The target is 2-amino-4-hydroxy-6-hydroxymethyldihydropteridine pyrophosphokinase from Anaplasmataceae, an enzyme of folate biosynthesis. Its site for the 65-residue minibinder spans helices and neighbouring loops, where hydrophobic side chains lie among charged ones.

Target sequence: MKSYGIVVLSLGSNLGYRLSNIQLAIRMLPIVNKVCSCVYESEALLPHGAPISWNIPFLNMAVAGYTDLSPFALLCHIKKIENFLGRRNKEFWSPRTIDIDIILWNNVIINDETLQIPHQHMRYRDFVLIPICDICPQFTHNVFNISINTMLLDITQVNLVQRLNSTNFILHPFSPQVHITHPLNR

Starting binder sequence: MEGLTLKEKLIRFAEEVFEDYKSQMTEEAIENSKKNIEILKKAKPKQIQEIIVFPKGVTIYLIPN

Here is the predicted structure of the unmutated complex.
Amino acid sequence: MKSYGIVVLSLGSNLGYRLSNIQLAIRMLPIVNKVCSCVYESEALLPHGAPISWNIPFLNMAVAGYTDLSPFALLCHIKKIENFLGRRNKEFWSPRTIDIDIILWNNVIINDETLQIPHQHMRYRDFVLIPICDICPQFTHNVFNISINTMLLDITQVNLVQRLNSTNFILHPFSPQVHITHPLNR
Amino acid sequence: MEGLTLKEKLIRFAEEVFEDYKSQMTEEAIENSKKNIEILKKAKPKQIQEIIVFPKGVTIYLIPN
Repeated sequence: MKSYGIVVLSLGSNLGYRLSNIQLAIRMLPIVNKVCSCVYESEALLPHGAPISWNIPFLNMAVAGYTDLSPFALLCHIKKIENFLGRRNKEFWSPRTIDIDIILWNNVIINDETLQIPHQHMRYRDFVLIPICDICPQFTHNVFNISINTMLLDITQVNLVQRLNSTNFILHPFSPQVHITHPLNR
Repeated sequence: MEGLTLKEKLIRFAEEVFEDYKSQMTEEAIENSKKNIEILKKAKPKQIQEIIVFPKGVTIYLIPN
């Protein structure tokens, strides 16, 4: 199995049944051995003058795991998930059924018009960094060469991020006995 | 999509994306993918841990009863 190492994704939802959207998205990801963060609530990032109806809080969380897809193939699959769940208007700042971003990928640096790894905007977004610190605090940002935990310390402006008290949502880590109840050699 | 359970949404996603990838699959992968989708349909919602639809085929992960 070819692997590009550990991939870290950020998931967000602020439309409809937000937690259900995240649960569906996690199960649809082409990622094995998933490790999930806690779920957090954060304020929407809105441009000046945005309609007040767009000010709906996000639920945010992070998922880490492995895939043998190329970075662009993973992006293509992510777009299929987003389109399937969000079969509605895609106004840029409007509420989103689901947003899935590739944040980090061990030993991968991509700077392309359609895909940037590490993610271009992760550095100052507490709703990205805080969930990642639940699962991969020591992951190294391979452009800045500092850990995600260290990057979180550099944030001076904090969006209001509130941790949800439910643990029922988080998928359990891979267990050889649990994960192999169905033929998986495909 | 409204009115569908979580399981029904997972099934519909698996079927739609399987059709998108089907032309890239071997005949064996197509047959195994169809079989796995039928297994998904029979699974209890609490058993469904994840669904992976790759260009190589459809794989499901179930929690034991």

All structures and binding outcomes described here are computational predictions, not measurements. In the starting complex, the binder's first helix lies across target L24, M28, I81 and F84, and its first strand runs past target R27, P30 and H77. Each mutant is made from, and compared with, the incumbent, meaning the best design so far.

F13->A removes a ring in the binder's first helix that rests against target M28, I81 and F84. Following this replacement, the target is predicted to be bound far worse than by the incumbent, here the starting design. The mutant cannot be placed reliably on the target, probably because a methyl group leaves this hydrophobic patch largely uncovered.

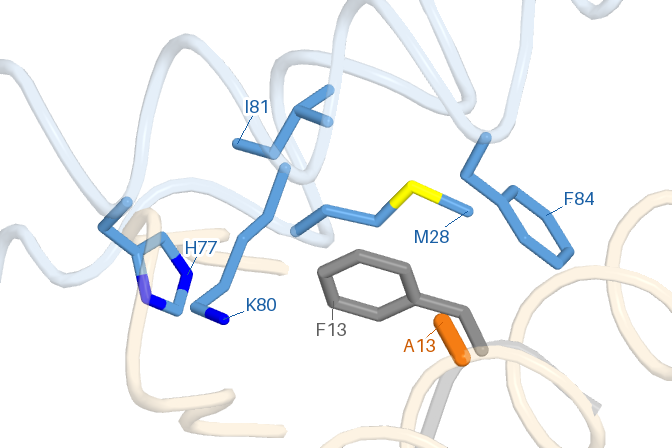
F13->A overlaid on the earlier pose, with the old side chain in gray, the new one in orange and target M28, H77, K80, I81 and F84 in blue. Dashes in these pictures mark polar contacts in a single prediction; the text follows the consensus of the predictions, so the two can differ.

I60->L alters a second-strand residue with no consistent target contact. If it is introduced, binding is expected to weaken sharply. No dependable binding mode emerges, and the contacts do not explain why. One possibility is that the beta-branched isoleucine supports the binder's own fold.

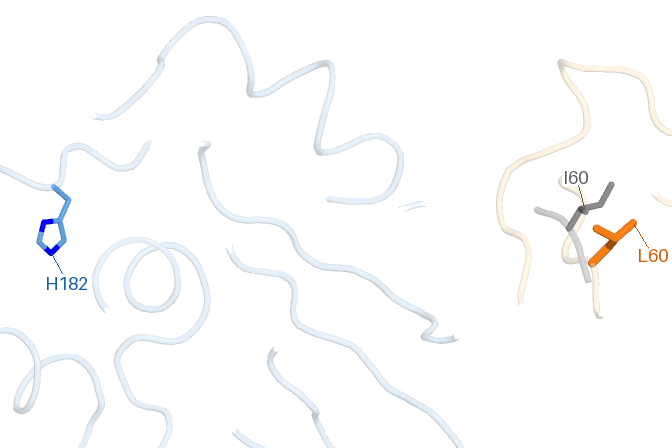
I60->L in the binder, shown with target H182.

D20->Q replaces a first-helix aspartate that forms a salt bridge with target K80. As a result, predicted affinity decreases greatly. The position of the binder becomes uncertain. Glutamine can form hydrogen bonds but is neutral and longer, which suggests that polarity alone cannot substitute for the charge pair.

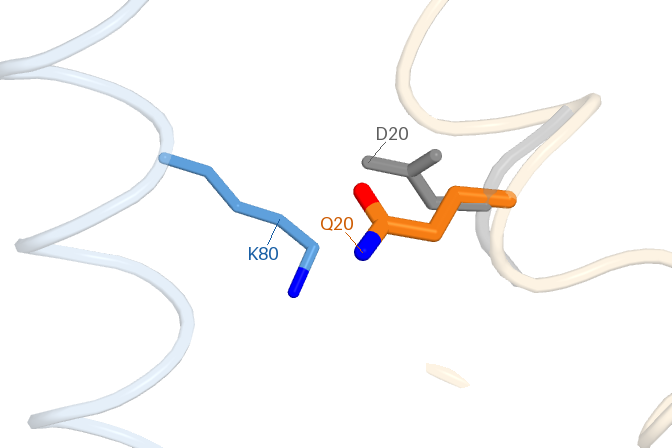
D20->Q in the binder, shown with target K80.

E16->R reverses the charge of a first-helix residue that lies against target F84 and forms a salt bridge with target R87. When it is introduced, modelled binding declines steeply, and the starting design remains the incumbent. No convincing complex is obtained, plausibly because an attraction to target R87 becomes a repulsion.

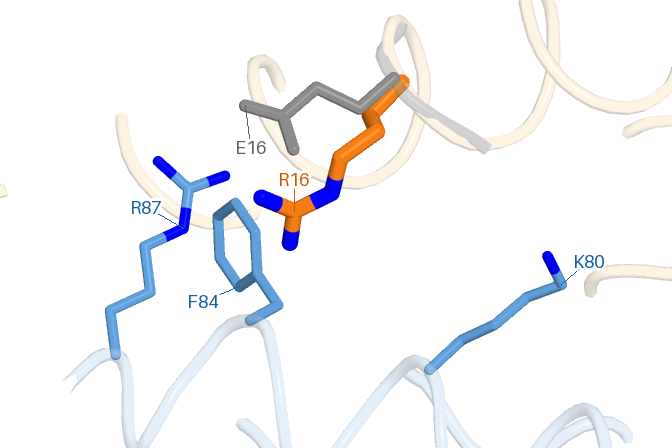
E16->R overlaid on the earlier pose, with target K80, F84 and R87.

L6->D puts an acid in place of a first-helix leucine that touches target L24. Following the replacement, the target is predicted to be bound better, and this mutant becomes the incumbent. Aspartate still touches target L24, while binder Q49 and P55 gain contacts with target Q177 and L69, respectively. A short acidic side chain may suit the polar surroundings of target S20 and R27 better than leucine does.

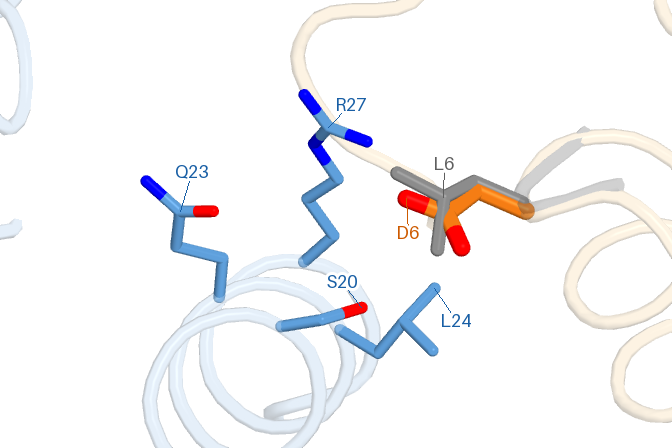
L6->D, shown with target S20, Q23, L24 and R27.

F54->T exchanges a first-strand ring that sits against target P30 for a small, beta-branched side chain. If it is introduced, binding is expected to improve, so it is carried forward with L6->D. The binder shifts, its T54 meets target L69, and the recently gained contacts of binder Q49 and P55 disappear. The smaller residue may let the strand settle more comfortably against the target loops.

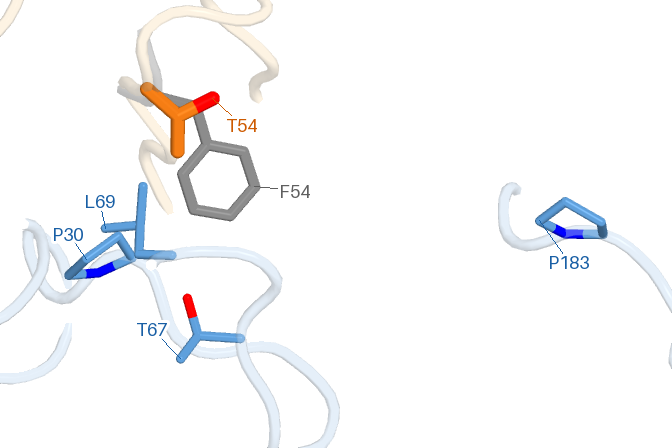
F54->T, shown with target P30, T67, L69 and P183.

D6->L restores leucine where the incumbent's aspartate touches target L24. As a result, computed affinity falls sharply, and aspartate is retained. Leucine also touches target L24, and binder K9 gains a contact with the same residue. Added contact therefore need not help, and the preference for aspartate, seen with either residue at binder position 54, probably reflects its polarity or charge.

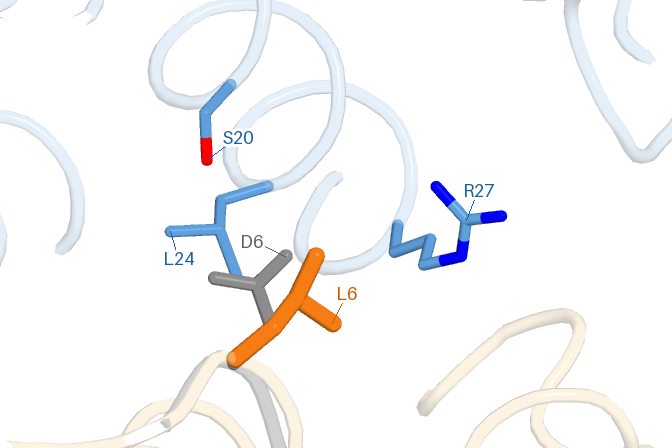
D6->L, shown with target S20, L24 and R27.

R12->H changes a first-helix arginine that leans on target F84. When it is introduced, predicted binding holds steady, and the incumbent keeps arginine. Histidine makes the same contact, suggesting that this position supplies packing surface without needing arginine's length or full positive charge.

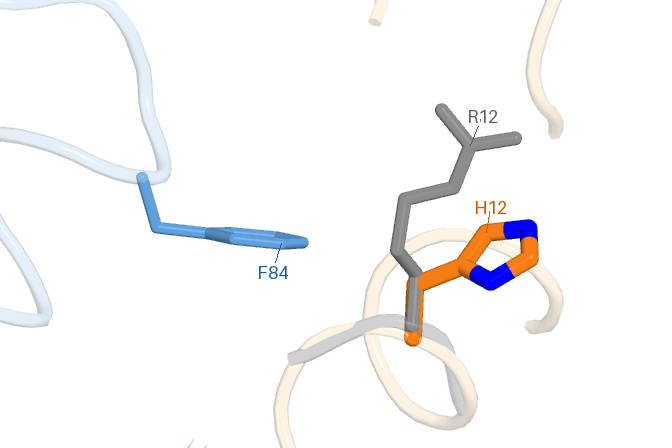
R12->H in the binder, shown with target F84.

F13->W enlarges the helix ring that, in the incumbent, contacts target M28, H77, I81 and F84. Following this replacement, the target is expected to be bound less well. Tryptophan keeps those partners and reaches target K80, and binder Y21 gains packing against target H77, but binder V17 loses its contact with target K80. Taken with the alanine mutant, this suggests a space sized for phenylalanine, in which a larger ring disturbs its neighbours.

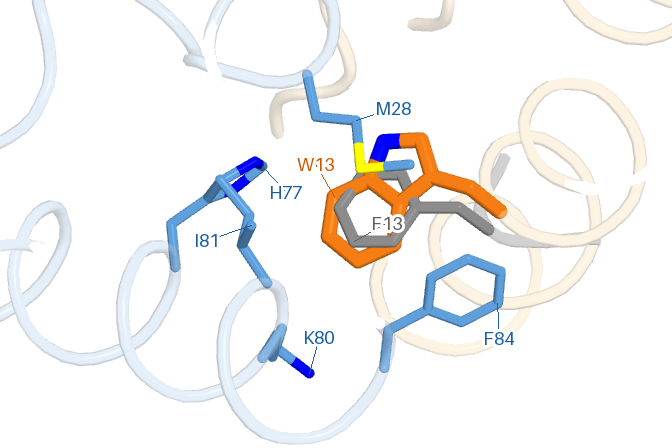
F13->W, shown with target M28, H77, K80, I81 and F84.

I52->K places a charge on the first strand, where isoleucine rests on target P30. If it is introduced, binding is predicted to weaken. Lysine still reaches target P30, but its flexible, charged side chain is probably a poorer cover for the proline ring than a compact hydrophobic one.

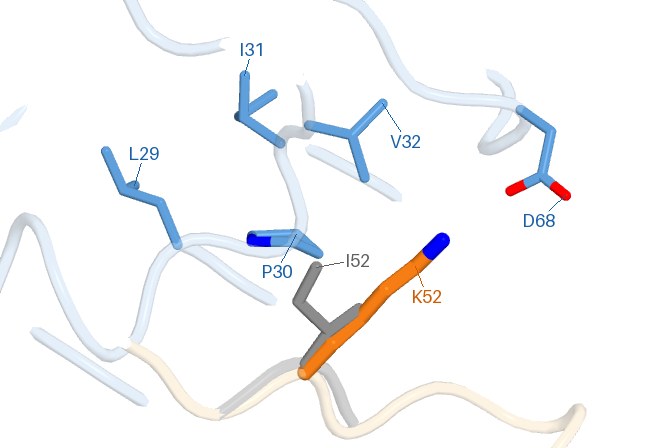
I52->K, shown with target L29, P30, I31, V32 and D68.

L10->Y replaces a first-helix leucine nestled among target L24, R27 and M28. As a result, modelled affinity drops greatly. Tyrosine touches the same residues, so the contacts alone do not account for the loss. Its rigid, bulky ring may fit poorly in a space that accommodates leucine.

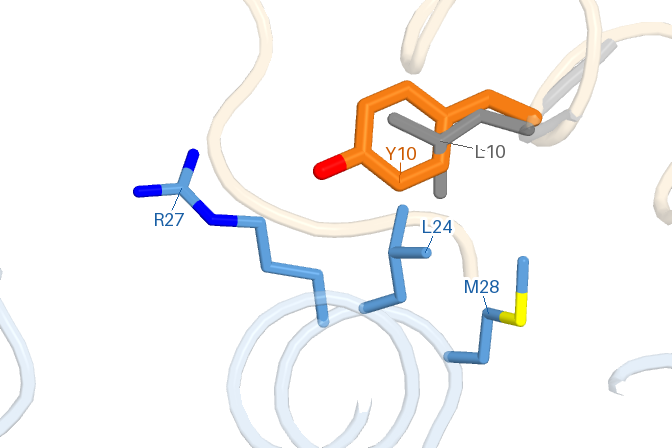
L10->Y, shown with target L24, R27 and M28.

T54->V swaps a hydroxyl for a methyl group on the strand residue that touches target L69. When it is introduced, computed binding stays about the same, and threonine remains. Valine preserves the contact. The advantage of threonine over phenylalanine thus seems to come from its small, branched shape rather than its hydroxyl.

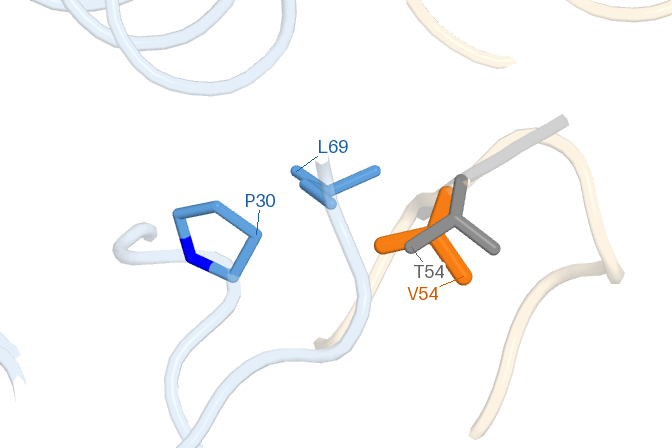
T54->V, shown with target P30 and L69.

I51->D changes a first-strand residue whose backbone forms a hydrogen bond with the backbone of target R27. Following the replacement, the target is predicted to be bound far worse than by the incumbent. No reliable arrangement of the complex is found. Although aspartate has the same backbone groups, it favors strands less and removes hydrophobic bulk near target M28, either of which could undermine the pairing.

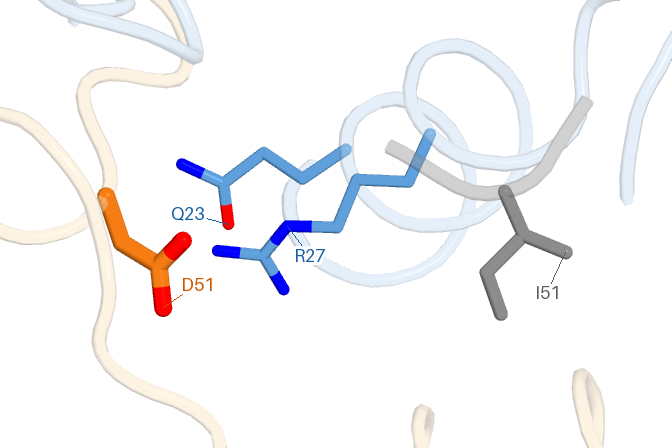
I51->D overlaid on the earlier pose, with target Q23 and R27.

I52->A trims the strand side chain that covers target P30. If it is introduced, binding is expected to weaken. Alanine makes no lasting contact with the target. Together with the lysine mutant, this implies that the position benefits from both reach and hydrophobic character.

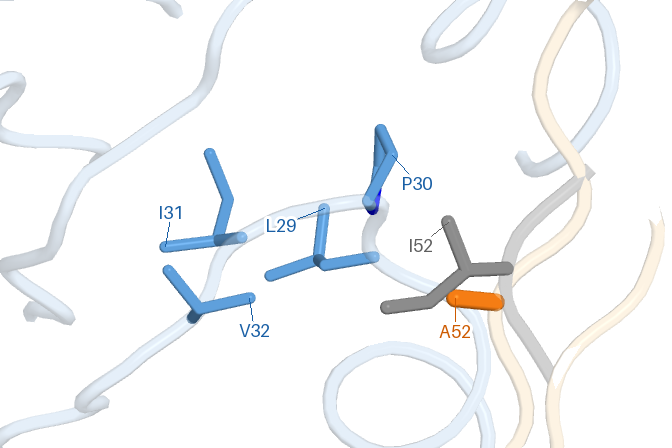
I52->A, shown with target L29, P30, I31 and V32.

Y61->F removes the hydroxyl from a second-strand tyrosine that only grazes target V32, T181 and H182. Predicted affinity holds after this replacement, and the incumbent is unchanged. Phenylalanine has no persistent target contact, so those glancing interactions appear to contribute little.

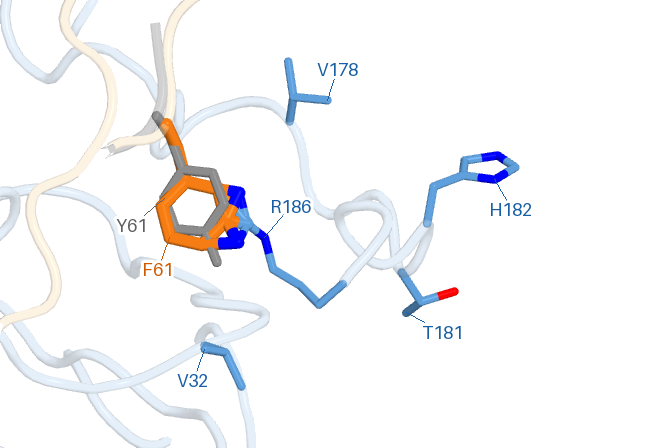
Y61->F, shown with target V32, V178, T181, H182 and R186.

E50->S shortens a first-strand glutamate that forms a salt bridge with target K34 and lies against target F174. When it is introduced, modelled binding improves, and the mutant becomes the incumbent. Serine forms a hydrogen bond with target K34 and gives up the contact with target F174. A short polar group may engage the lysine with less crowding or less loss of flexibility, though the contacts do not settle the cause.

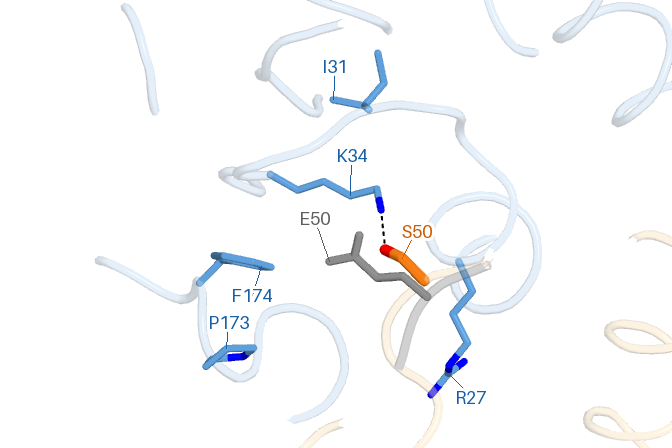
E50->S, shown with target R27, I31, K34, P173 and F174.

L10->V shortens the helix leucine that contacts target L24, R27 and M28. As a result, predicted affinity decreases steeply. Valine only brushes target L24 and M28, and binder I51 also loses its contact with target M28. Since tyrosine fares badly too, the site probably depends on leucine's particular length and shape.

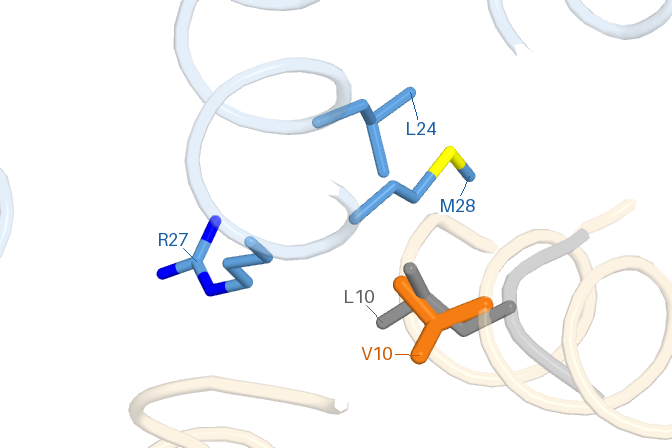
L10->V, shown with target L24, R27 and M28.

V53->L lengthens a first-strand residue that makes a backbone hydrogen bond to target H77. When it is introduced, computed binding declines sharply. The binder moves, the hydrogen bond is lost, and leucine merely skims target L69. Binder V17, I51 and T54 also separate from target K80, M28 and L69, respectively. The larger side chain may push the strand out of position, with effects that spread to the helix.

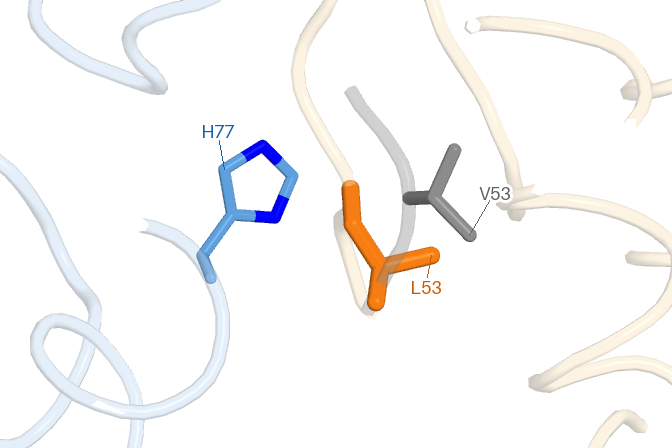
V53->L in the binder, shown with target H77.

The best design in the series carries L6->D/E50->S/F54->T. It is predicted to bind far better than the starting design, and its interface is modelled with confidence.

Final binder sequence: MEGLTDKEKLIRFAEEVFEDYKSQMTEEAIENSKKNIEILKKAKPKQIQSIIVTPKGVTIYLIPN

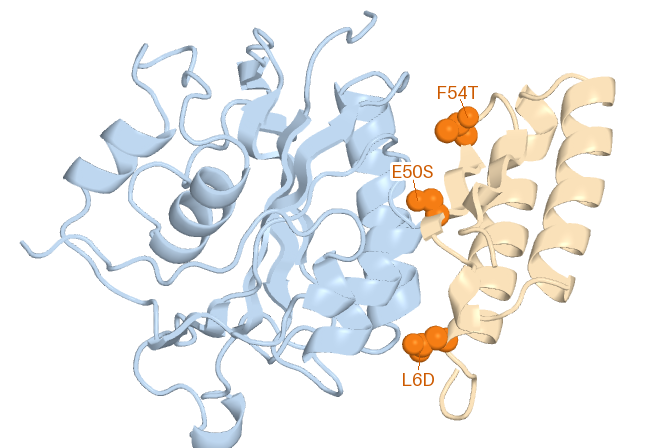
The whole final complex, with the target in pale blue, the binder in pale orange and the side chains of L6->D/E50->S/F54->T as orange spheres.

Against this target, the predictions favor a helix with closely fitted hydrophobic side chains flanked by acids. Binder L10 sits among target L24, R27 and M28, and binder F13 covers target M28, I81 and F84, with both the smaller and the larger replacements disfavored at each position. Binder E16 and D20 pair with target R87 and K80, respectively, and are best kept acidic. At binder position 6, aspartate is preferred to leucine, and in the final model it forms a hydrogen bond with target S20.

Along the first strand, the predictions favor beta-branched residues. Binder I51 and V53 make backbone hydrogen bonds to target R27 and H77, binder I52 provides hydrophobic cover for target P30, and either threonine or valine at binder position 54 meets target L69. Serine is preferred to glutamate at binder position 50, facing target K34. Histidine at binder position 12 and phenylalanine at 61 are tolerated. The binder changes to avoid are resizing L10 or F13, removing or reversing the helix's interface acids, placing charge at 51 or 52, trimming 52, adding bulk at 53 or 54, and exchanging I60 for leucine, even though I60 makes no consistent contact with the target.